Tuning an antibody against a Roadblock/LC7 domain protein

An aspartate on a helix of the target, a Roadblock/LC7 domain containing protein from Trichomonas vaginalis, sits among three positively charged side chains of the starting antibody Fv. Every structure and binding outcome here comes from computation, not measurement.

Target: MSDIDAVLKNFGAQPGVIGSMVLKLNGQTVKSTFSDQETLKYAGLITEFVRKAKSSLENTLVSSPLNVIRIRSHKNEIIITPDNDYLLVVVQDASASP

Starting antibody: VH: EVQLVQSGAEVKKPGESLKISCKGSGYNITDYVIGWVRQMPGKGLEWMGIILPSVPGKRYSPSFQGQVTISADKSISTAYLQWSSLKASDTAMYYCARRNDKINQFDFWGQGTLVTVSS VL: DIVMTQSPDSLAVSLGERATINCKSSQSVYEDYNGRNQLAWYQQKPGQPPKLLIYWADTRASGVPDRFSGSGSGTDFTLTISSLQAEDVAVYYCQQKGVPSNTFGQGTKVEIK

Numbering is sequential along each chain. Antibody residues are labelled VH or VL, and all others belong to the target. The aspartate, Asp36, forms salt bridges with VH Arg59, VH Arg99 and VL Lys97. Each mutant is compared with the parent sequence, the best design so far.

Mutant 1 puts tyrosine in place of VH Ile51 and valine in place of VH Gly57, both CDR-H2 residues that graze Leu40. The predicted verdict is detrimental. No reliable binding pose emerges, perhaps because the loop cannot accommodate the added bulk.

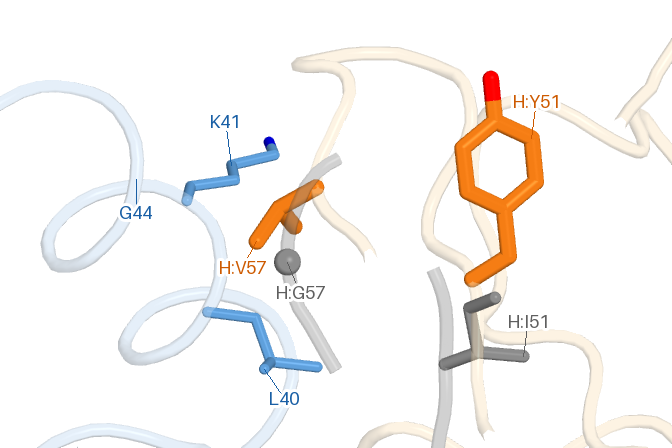
Tyrosine for VH Ile51 and valine for VH Gly57 near Leu40, Lys41 and Gly44, with old side chains gray, new ones orange and target residues blue. In every panel, a dashed line is a polar contact in that particular model; only those that persist from model to model count as bonds in the text.

Mutant 2 has isoleucine in place of VH Leu52, which rests against Gln37, Leu40 and Lys41 on the helix. Scored against the target, it shows a large predicted loss in affinity. The model cannot place it confidently. Isoleucine is the same size but branches closer to the backbone, so shape probably matters here.

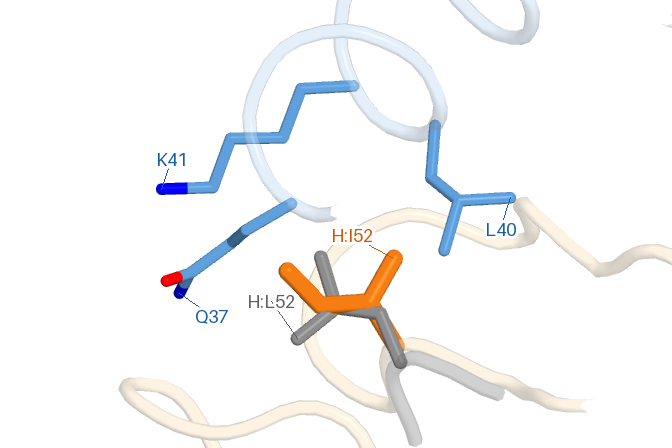
Isoleucine for VH Leu52, beside Gln37, Leu40 and Lys41.

Mutant 3 carries isoleucine in place of VH Val55, which packs against Lys41, and glutamate in place of VH Gln105, which has no stable target contact. With these mutations, the antibody is expected to bind worse. Its pose is uncertain, and either crowding at Lys41 or the new charge could be responsible.

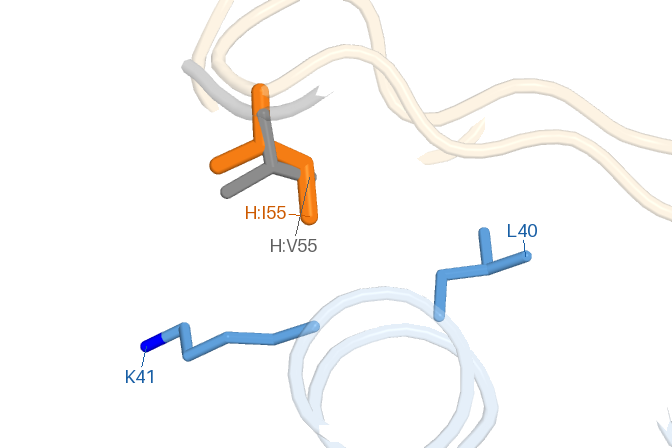
Isoleucine for VH Val55, with Leu40 and Lys41.

Mutant 4 introduces aspartate in place of VL Gly98, a CDR-L3 residue without a lasting target contact. Predicted binding strength is higher than for the parent sequence. The aspartate forms a salt bridge with Lys31, and neighbouring VL Val99 gains a backbone-to-backbone hydrogen bond with Ser32. The charge pair probably secures the loop against this target strand. This mutant becomes the parent sequence.

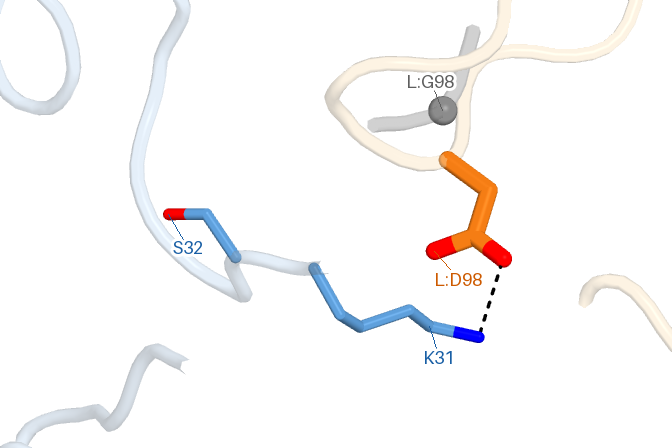
Aspartate for VL Gly98, with Lys31 and Ser32.

Mutant 5 puts aspartate in place of VL Tyr33 and isoleucine in place of VL Pro100. The tyrosine now hydrogen-bonds to Ser20 and the backbones of Leu8 and Gly12, and packs against Phe11, Gly12, Val17, Gly19 and Thr33. The proline lies against Thr29 and Val30. The pair is scored as detrimental to predicted binding. The pose shifts, the aspartate holds no contact, and the isoleucine keeps only Val30. Losing the ring is a likely cause, though it is not tested alone.

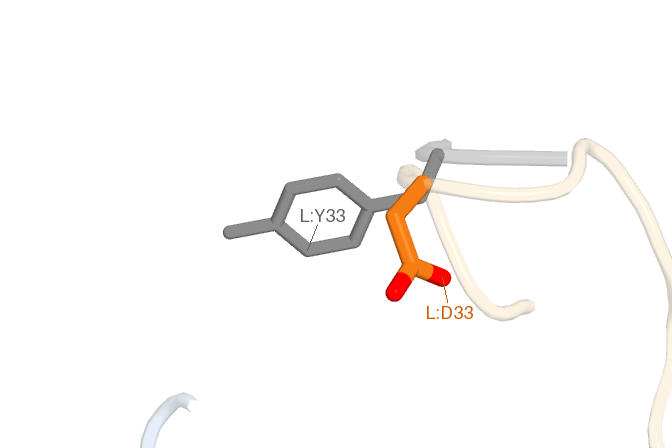
Aspartate for VL Tyr33, with the earlier antibody overlaid on the mutant's pose and no target residue near enough to draw.

Mutant 6 has serine in place of VH Asn104, a CDR-H3 residue that packs against Ser35 and hydrogen-bonds to the Asp36 backbone. The result is a predicted loss in affinity. Serine only brushes Asp36 and is probably too short to keep that bond.

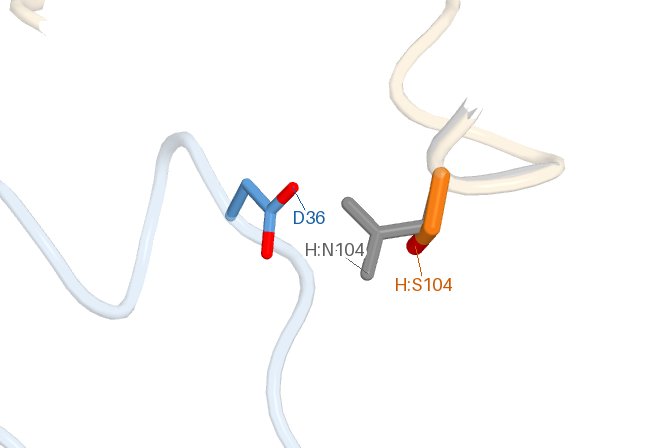
Serine for VH Asn104 beside Asp36, with the earlier antibody overlaid on the mutant's pose.

Mutant 7 carries serine in place of VH Lys58 and tyrosine in place of VL Glu31, which lightly touch Leu40 and Thr33 respectively. The antibody is expected to bind about as well as before. Neither new residue engages the target. The VH Arg59 salt bridge and two VL Tyr33 hydrogen bonds disappear, so the contacts do not explain the even result. The parent sequence stays.

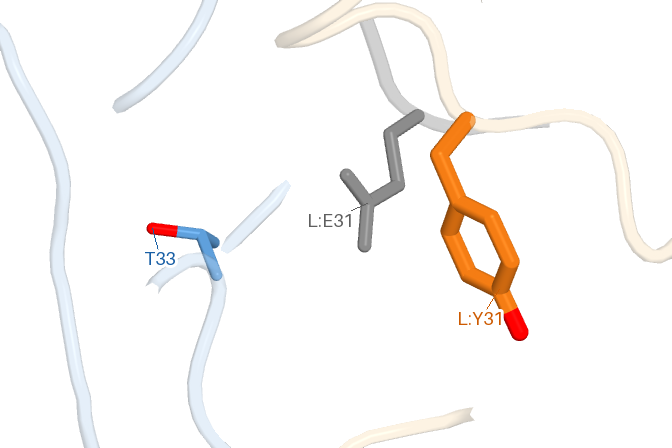
Tyrosine for VL Glu31, with Thr33.

Mutant 8 introduces histidine in place of both VL Gln27 and VL Glu31, CDR-L1 residues that skim Asp5 and Thr33 respectively. Modelled binding strength seems level with the parent sequence, which is kept. VL His27 makes no lasting contact and VL His31 grazes Ser32, suggesting that both positions are peripheral.

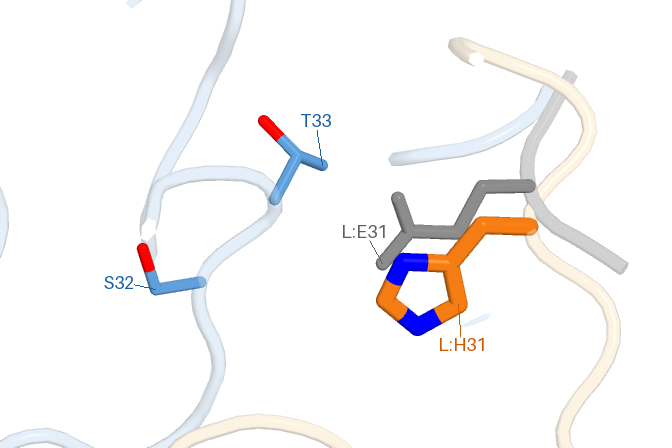
Histidine for VL Glu31, with Ser32 and Thr33.

Mutant 9 puts isoleucine in place of VH Leu52, now packed against Gln37 and Lys41, and glutamate in place of VL Asp98, the partner of Lys31. The predicted verdict is strongly detrimental. No dependable pose is found. The isoleucine alone does comparable harm in mutant 2, so the glutamate cannot be judged.

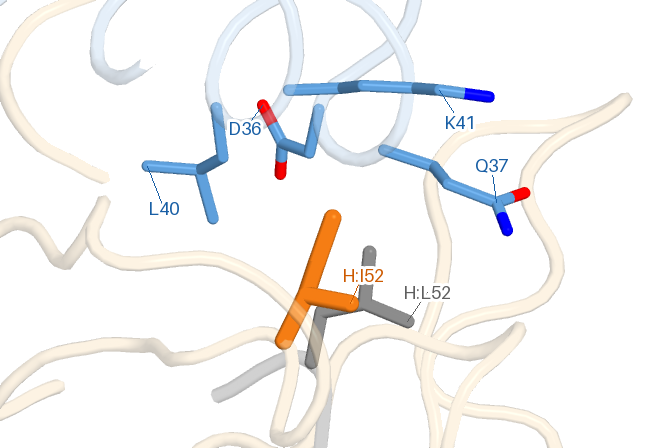
Isoleucine for VH Leu52, with Asp36, Gln37, Leu40 and Lys41.

Mutant 10 has lysine in place of VH Asn104, which bonds to the Asp36 backbone, and asparagine in place of VL Tyr33, which lies between Gly12 and the strand carrying Ser20. Against the target, it shows a steep drop in computed affinity. The pose is unresolved. Lysine is probably a poor fit for the backbone bond, and asparagine too small to replace the ring, but their effects cannot be separated.

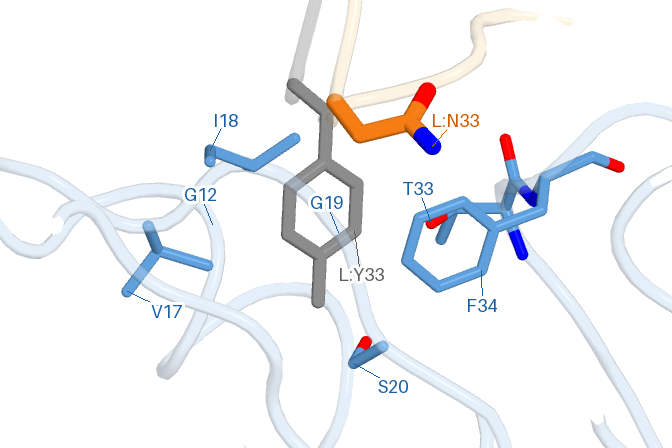
Asparagine for VL Tyr33, overlaid on the earlier design's pose, with Gly12, Val17, Ile18, Gly19, Ser20, Thr33 and Phe34.

Mutant 11 carries aspartate in place of VH Val33, which packs against Asp36 and Gln37 from CDR-H1, and arginine in place of VL Asp32, which grazes Lys9. With both present, the antibody is predicted to bind worse. The new aspartate contacts Leu40 instead, the arginine skims Leu8 and Lys9, and VH Asn104 loses its backbone bond. Each mutation puts a charge near a like charge on the target, so repulsion is plausible.

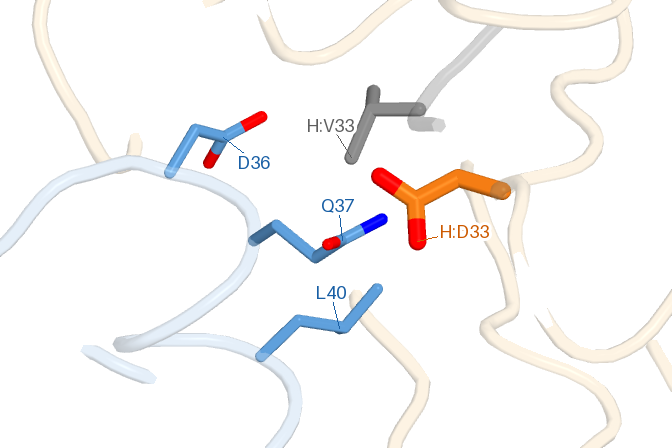
Aspartate for VH Val33, with Asp36, Gln37 and Leu40.

Mutant 12 introduces aspartate in place of VH Pro56, which has no consistent target contact, and glycine in place of VH Asp101, which hydrogen-bonds to Ser35 and packs against Gln37. Predicted binding strength rises above that of the parent sequence. VH Asp56 stays clear of the target and the glycine makes only glancing contact, but VL Asp32 gains a salt bridge with Lys9 and VL Glu31 packs against Thr33. Removing an acid near Asp36 and Glu38 may help, although neither mutation is isolated. Both are carried forward.

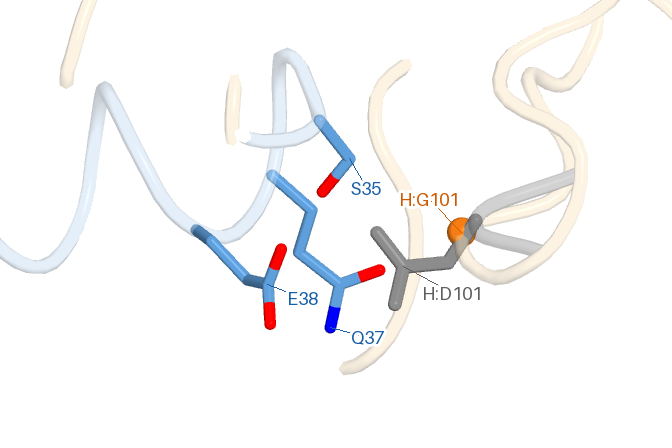
Glycine for VH Asp101, with Ser35, Gln37 and Glu38.

Mutant 13 puts isoleucine in place of VH Gly57, which just reaches Leu40. It is scored as highly detrimental to predicted binding. As in mutant 1, no reliable pose appears, and this time one mutation suffices. The loop probably needs glycine's small size or backbone freedom.

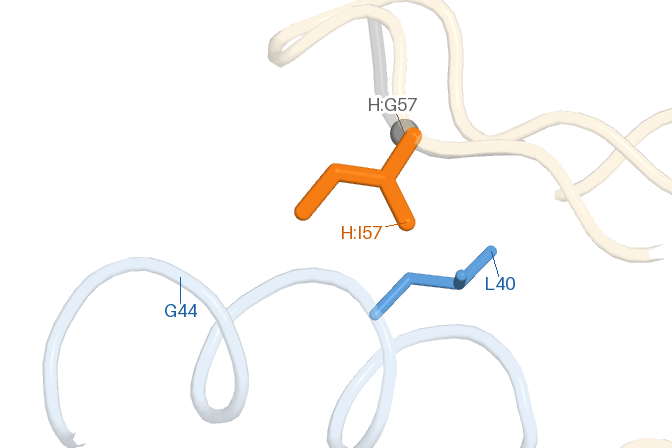
Isoleucine for VH Gly57, overlaid on the earlier design's pose, with Leu40 and Gly44.

Mutant 14 has isoleucine in place of VH Val33, which sits against Asp36 and Gln37, and histidine in place of VH Gly57, beside Leu40. The outcome is a large predicted loss in affinity. The model settles on no pose. Replacing the glycine could account for this, leaving the isoleucine's effect unknown.

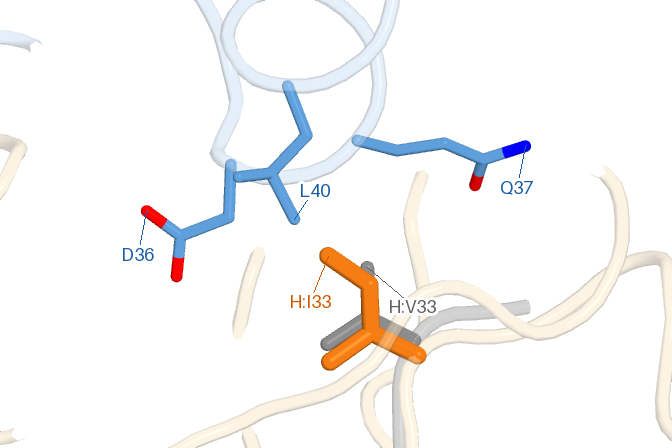
Isoleucine for VH Val33, with Asp36, Gln37 and Leu40.

Mutant 15 carries threonine in place of VH Lys58, which grazes Leu40, and glutamine in place of VH Arg99, which forms a salt bridge with Asp36. With these mutations, the antibody is expected to bind better. Threonine still grazes Leu40, while glutamine packs against Asp36 and hydrogen-bonds to it. With VH Arg59 and VL Lys97 still paired to Asp36, a neutral donor may ease the crowding of positive charge, though threonine may also contribute. Both mutations are kept.

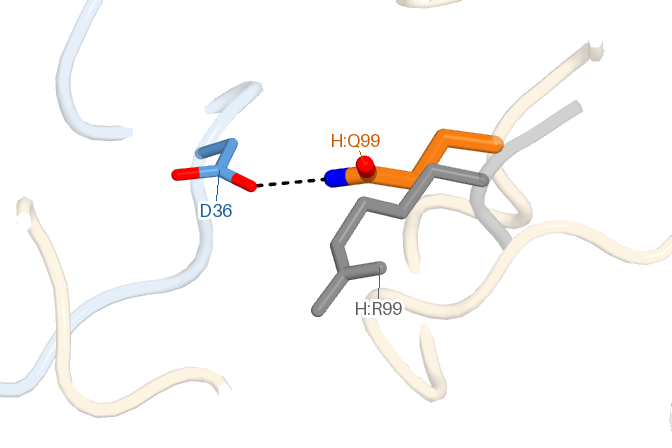
Glutamine for VH Arg99, beside Asp36.

Mutant 15 is the best design overall, with VH Asp56, VH Thr58, VH Gln99, VH Gly101 and VL Asp98. Its predicted binding is far better than the starting antibody's, and its modelled interface is moderately confident.

Final antibody: VH: EVQLVQSGAEVKKPGESLKISCKGSGYNITDYVIGWVRQMPGKGLEWMGIILPSVDGTRYSPSFQGQVTISADKSISTAYLQWSSLKASDTAMYYCARQNGKINQFDFWGQGTLVTVSS VL: DIVMTQSPDSLAVSLGERATINCKSSQSVYEDYNGRNQLAWYQQKPGQPPKLLIYWADTRASGVPDRFSGSGSGTDFTLTISSLQAEDVAVYYCQQKDVPSNTFGQGTKVEIK

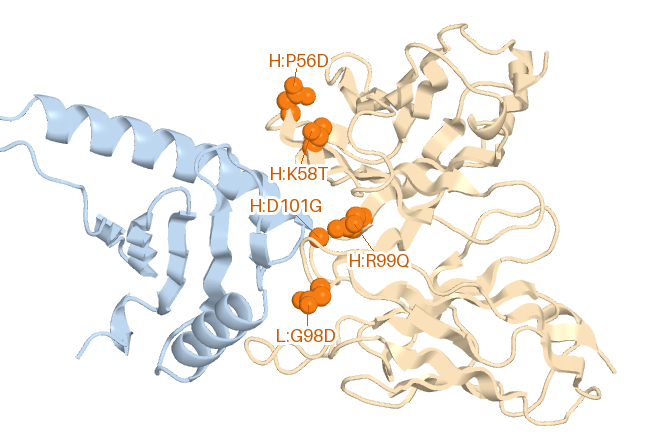
The final complex, with the target pale blue, the antibody pale orange and side chains that differ from the start as orange spheres.

The predictions favor surrounding Asp36 with two positive partners, VH Arg59 and VL Lys97, and two neutral amides, VH Gln99 and VH Asn104. They favor acids opposite the target's lysines, with VL Asp98 at Lys31 and VL Asp32 at Lys9, and an aromatic ring with a hydroxyl, VL Tyr33, near Gly12 and Ser20. Along the helix from Asp36 to Lys41, they favor closely fitted aliphatic side chains at VH Val33, VH Ile50, VH Leu52 and VH Val55. They argue against isoleucine in place of VH Leu52, bulk in place of VH Gly57 and serine in place of VH Asn104. Less certainly, they also discourage shrinking VL Tyr33 or setting like charges against Asp36 and Lys9.